# Shaping a minibinder against a Bacillota ferredoxin

The target is a ferredoxin from Bacillota.

Target sequence: MKMSIGEKKILFVFGCPNREATVDRLYQVADLIPDPAGRKAVEVLADKLDSEGVEKWYRCFFYNMKLEMEAYYRHKAILNRIVGGSMEVDNDEIDED

Starting binder sequence: SEEEVIAALMRLLREVGEDPDEKYERARKIGGSKAMVIAFLIRPFIDAEKKRNGGRKPNFSPEEKEVLRQAATRFMKEVFKDN

In silico complex, binder last:
Amino acid sequence: MKMSIGEKKILFVFGCPNREATVDRLYQVADLIPDPAGRKAVEVLADKLDSEGVEKWYRCFFYNMKLEMEAYYRHKAILNRIVGGSMEVDNDEIDED
Amino acid sequence: SEEEVIAALMRLLREVGEDPDEKYERARKIGGSKAMVIAFLIRPFIDAEKKRNGGRKPNFSPEEKEVLRQAATRFMKEVFKDN
């Protein structure tokens, strides 16, 4: 299945490995969106994931998409630091404890 | 502002019995913009309200709806942004 970067952002935030739970959550999210174009984008994604045959490959696709989006945002954070000016955003090492 | 939306979402998360600091730190660790942090805070709130309402469609108060509208608007700007 081909997805736009915008659809991947939606799925990255609201998706989970379970297709049916993801579809349910996407419809709930769509109801919250006041902008018609944004609401439609989320509904279209939910419809795509609810279509026949998606269950066979959805879980694997979700994990691959998640890795892709984690790398995407990591790359953007690095670029923003370089482009964004003379002072780095603190490289906060996340407290593991 | 985005900070105000984040604070409002964290307050609502606490009211529904979630740990807002835990959810915020998970969202922040993923990276990205504050709009993405906001978006990641919407999800656990929706899930918590659904659970509180017996698995049924969430029933949001007018205040909750307004915070969620502001949050969703900021997230949709990020979704349509090509960066």

However plausible they look, all the structures and binding effects described here are computed, not measured.

## Around target F12, V13 and D24

The first variant combines two binder replacements, F40G and K81W. F40, on helix 3, rests against target F12 and V13, while the loop residue K81 grazes target K9. The variant scores far below the starting design. G40 keeps only a trace of contact with V13, and W81 makes a backbone hydrogen bond to K9. Uncovering a hydrophobic patch is the likely cost, though the tryptophan may contribute.

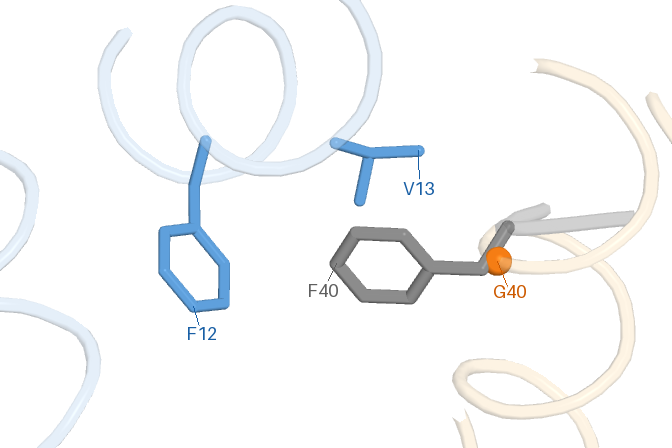
F40G beside target F12 and V13, with the old side chain gray, the new one orange and target residues blue. Only one of the repeated predictions is pictured each time, with dashes for its possible hydrogen bonds; some don't hold up in repeat predictions, and the text doesn't count them.

F40G is next paired with G32L, at a loop glycine that brushes target Y73. Predicted affinity falls. L32 settles against Y73, but binder I30 leaves target F12, and binder R43 and E78 each lose a hydrogen bond. Both variants suggest that the F40 ring matters, although neither isolates it.

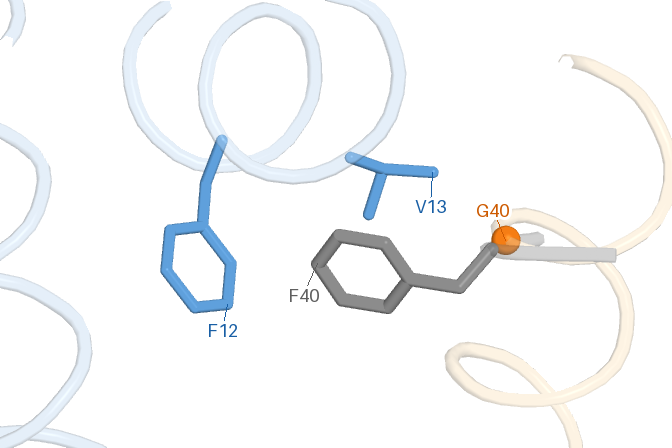
F40G with target F12 and V13.

K50R alone replaces a helix 3 lysine that forms a salt bridge with target D24. It scores level with the starting design and is not kept. Arginine makes the same bridge, so either positive side chain seems to serve.

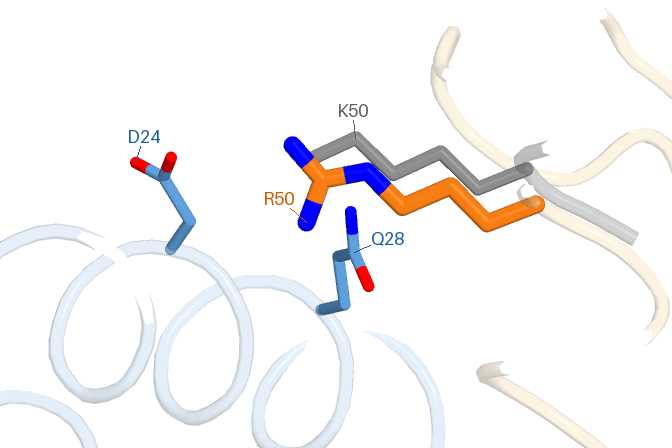
K50R with target D24 and Q28.

K50R returns with G32W and P58D, where the loop proline skims target Q28. This combination is predicted to bind worse. W32 reaches target I94, R50 trades D24 for a hydrogen bond and packing with Q28, and D58 stays marginal. Binder I30 again leaves target F12, and binder R69 leaves target P34. Since both larger residues at position 32 accompany the I30 loss, that loop may need its glycine.

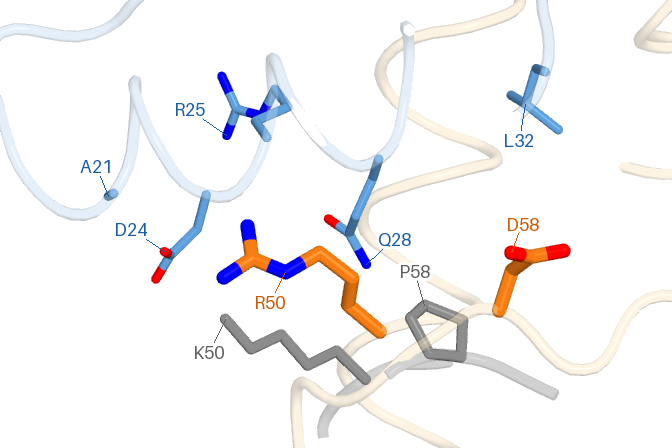
K50R and P58D with target A21, D24, R25, Q28 and L32.

## Helix 4 and the surface around target L32

F80R replaces a helix 4 ring lying on target A37, G38 and A41. It is predicted to strengthen binding and becomes the running best. R80 forms a salt bridge with target D35; elsewhere, binder P58 meets target Q28 and binder N83 hydrogen-bonds to the backbone of target G6. A charge pair apparently offers more here than a ring spread over small residues.

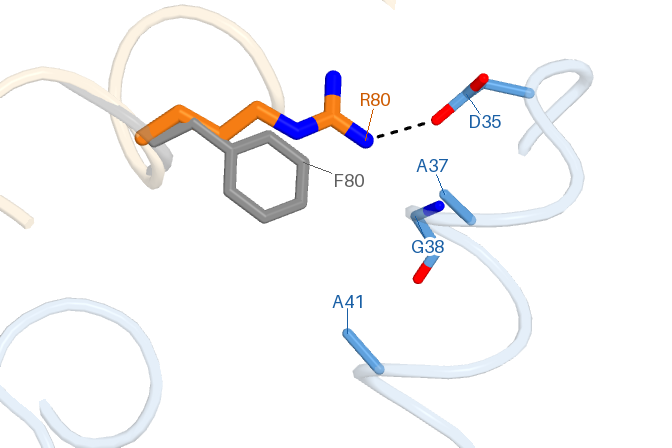
F80R with target D35, A37, G38 and A41.

On that background come R69N and A72L. R69 leans on target P34, and A72 on target L32 and I33. Predicted affinity rises, and both are carried forward. N69 still touches P34, while L72 adds target F14 and V29 to the alanine's partners, and binder M76 gains target V42. Leucine probably fills a hydrophobic hollow, though the two replacements are not separated.

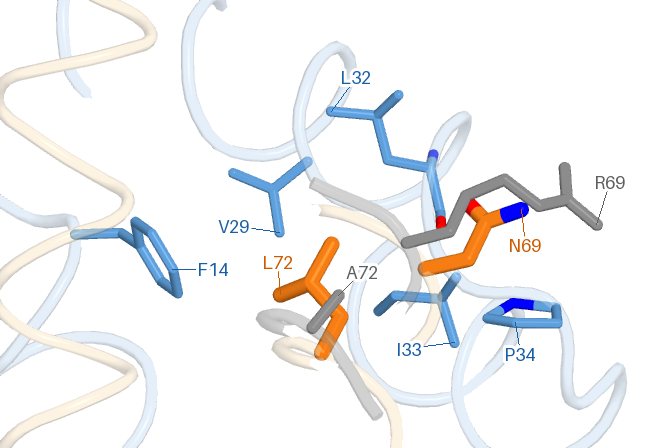
A72L and R69N with target F14, V29, L32, I33 and P34.

L72V shortens that leucine, alongside R28M at a helix 2 position with no lasting target contact. The pair is inferior by the score. M28 also stays clear, V72 reaches only target L32 and I33, and binder E78 loses its hydrogen bond to target Y73. Valine appears too short to span the hollow.

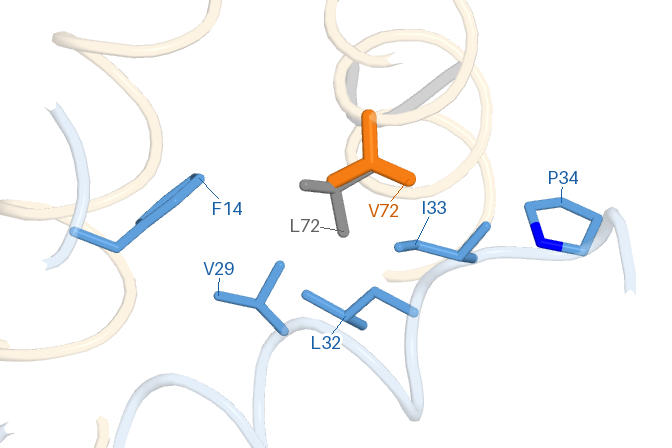
L72V with target F14, V29, L32, I33 and P34.

Another variant joins R26E, away from the interface, with K81R, whose lysine now makes a backbone hydrogen bond to target K9. It scores below the running best. E26 finds no partner, and R81 keeps the bond but sits near the positive target K76. Binder R43 also loses its bond to the backbone of target G15. Repulsion is a plausible cause, though the charge reversal at 26 could act indirectly.

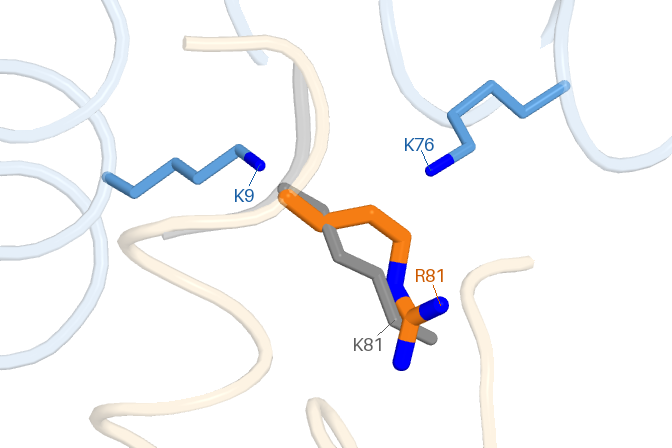
K81R with target K9 and K76.

I30V and L68N alter residues that sit against target F12 and L32, respectively. Together they are predicted to weaken binding. V30 holds its contact, but N68 hardly reaches L32. Despite some new packing from helix 3, binder L72 loses target F14 and V29, and binder M76 loses target V42. A polar amide probably unsettles this hydrophobic cluster.

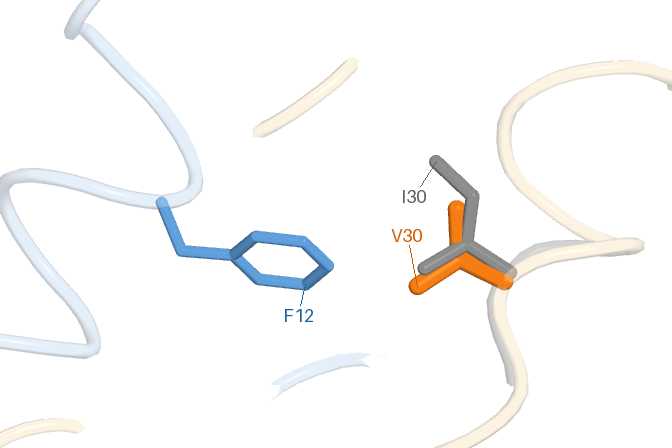
I30V with target F12.

## Near target K9 and F14

L72A cuts back the leucine in the hollow, while E78D shortens a glutamate that hydrogen-bonds to target Y73 and holds target K9 through a salt bridge and a backbone hydrogen bond. Predicted affinity falls. A72 misses target F14 and V29, and D78 keeps both links to K9 but loses Y73. Shorter reach at either position could be responsible.

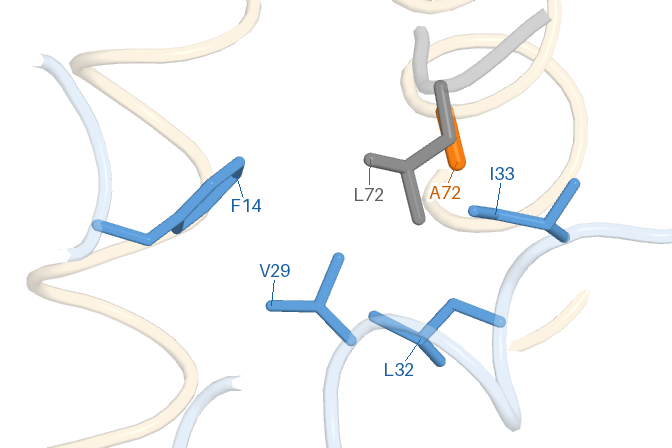
L72A with target F14, V29, L32 and I33.

V79I adds one carbon to a valine nestled against target G6 and I10. The variant is predicted to bind worse. I79 lies on target K9 and I10 instead, and neighboring binder E78 loses all its bonds to K9 and Y73. The added bulk seems to disturb that polar network.

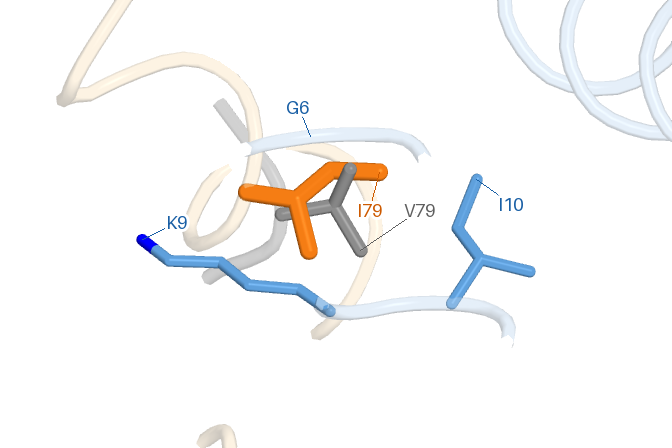
V79I with target G6, K9 and I10.

E78F puts a ring in place of the glutamate linking target K9 and Y73. By the score it is far inferior to the running best. F78 lies against both residues and retains the backbone bond, but the salt bridge and the Y73 hydrogen bond disappear. The natural inference is that packing cannot substitute for this carboxylate.

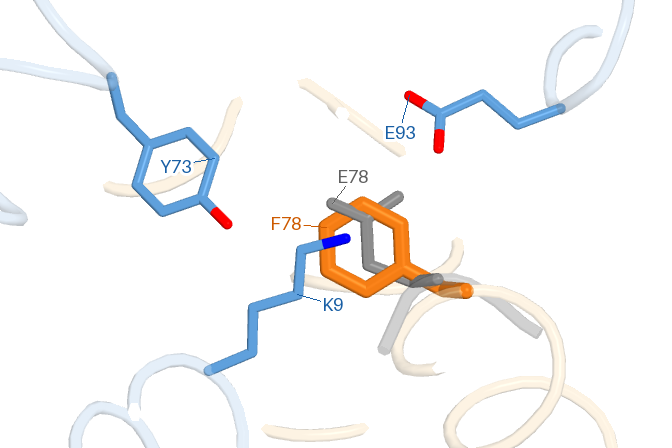
E78F with target K9, Y73 and E93.

I42F and F60I exchange aliphatic and aromatic character at residues touching target F14 and L32, respectively. This variant scores below the running best. Both new residues keep those partners, yet binder L68 loses L32, L72 loses F14, and R43 loses its bond to target G15. The new shapes may dislodge their neighbors, outweighing fresh contacts from binder I46 and K50.

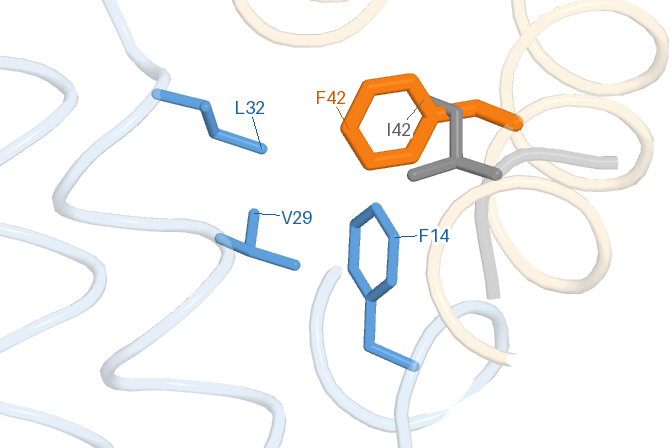
I42F with target F14, V29 and L32.

## The rim at target Q28 and D31

A39G, K50Q and K57R arrive together. A39 touches target V13, while K50 and K57 form salt bridges with target D24 and D31, respectively. The trio scores above the running best and takes its place. R57 keeps the D31 bridge and also lies against target Q28. G39 only grazes target V13 and F14, and Q50 gives up D24 for a glancing contact with Q28. The arginine's added packing may help, but with two contacts weakened, the structure does not fully explain the gain.

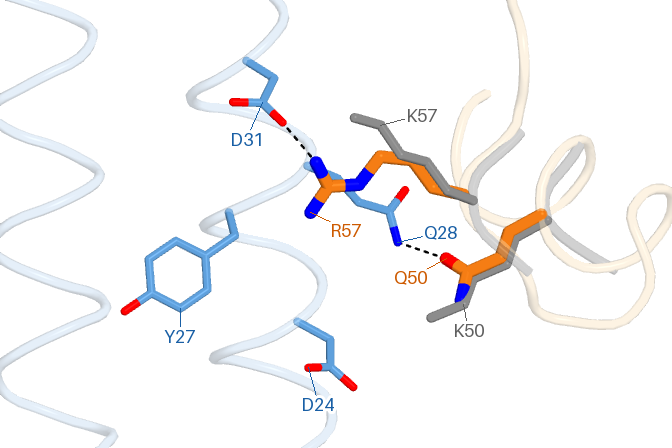
K57R and K50Q with target D24, Y27, Q28 and D31.

## Along helices 3 and 4

K34P changes a helix 3 lysine that just brushes target M87. Predicted affinity is essentially unchanged, and the lysine stays. The binder's new proline makes no persistent contact, suggesting that this position contributes little.

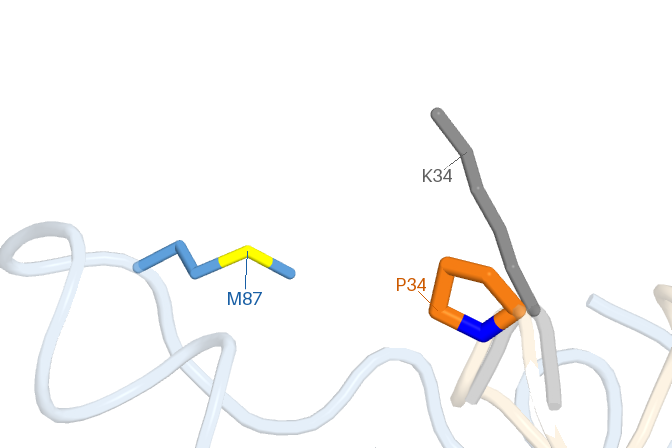
K34P with target M87.

K34F revisits that site, joined by F60W and N69M at residues contacting target L32 and P34, respectively. The variant roughly ties with the running best and is set aside. F34 has no stable partner, while W60 and M69 keep the existing ones. The larger side chains apparently find nothing more to grip.

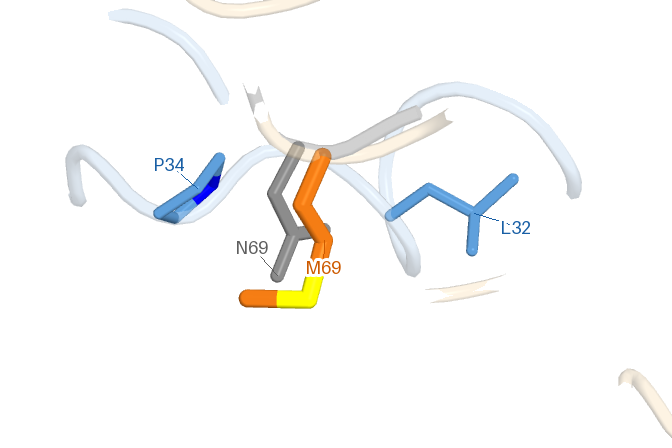
N69M with target L32 and P34.

A27V, off the interface, accompanies F75N, which replaces a ring seated among target I10, V13 and F14. Predicted affinity falls sharply. V27 remains out of contact, and N75 only skims F14. Binder E78 loses its salt bridge to target K9, and binder R57 comes off target Q28. Loss of the central ring is the likelier cause, although it is not tested alone.

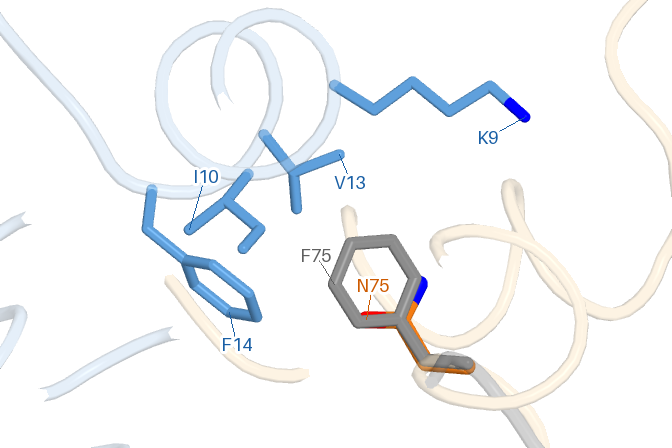
F75N with target K9, I10, V13 and F14.

## The interface as a whole

The best design overall carries A39G, K50Q, K57R, R69N, A72L and F80R. It scores far above the start, and its interface is modelled with confidence.

Final binder sequence: SEEEVIAALMRLLREVGEDPDEKYERARKIGGSKAMVIGFLIRPFIDAEQKRNGGRRPNFSPEEKEVLNQALTRFMKEVRKDN

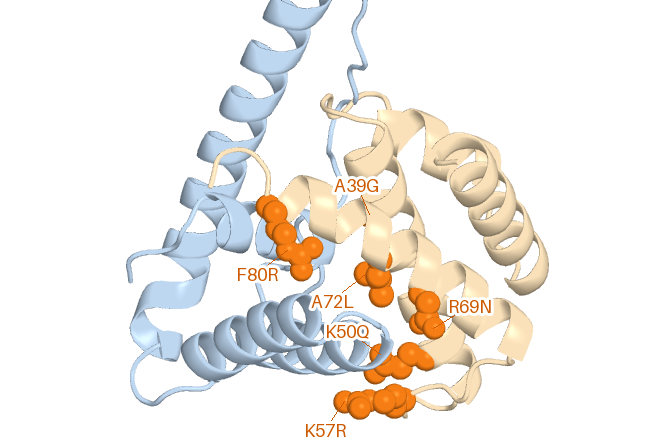
The final complex, with the target pale blue, the binder pale orange and side chains that differ from the start as orange spheres.

The predictions favor a hydrophobic center: aromatic rings at binder positions 40 and 75 over the target's I10 to F14 stretch, leucine at 68 against target L32, and leucine at 72, long enough to reach target F14 and V29. This evidence comes from combined replacements, so individual shares remain uncertain.

Around that center, they favor complementary charges: binder E78 against target K9, R80 against target D35 and, less directly supported, R57 against target D31. Binder positions 34, 50 and 69 appear more tolerant, and the salt bridge to target D24 seems dispensable.

The predictions argue against shrinking the central side chains or making them polar, replacing the carboxylate at 78 with a ring, and enlarging V79. More tentatively, they disfavor bulk at position 32 and an arginine at 81, close to target K76.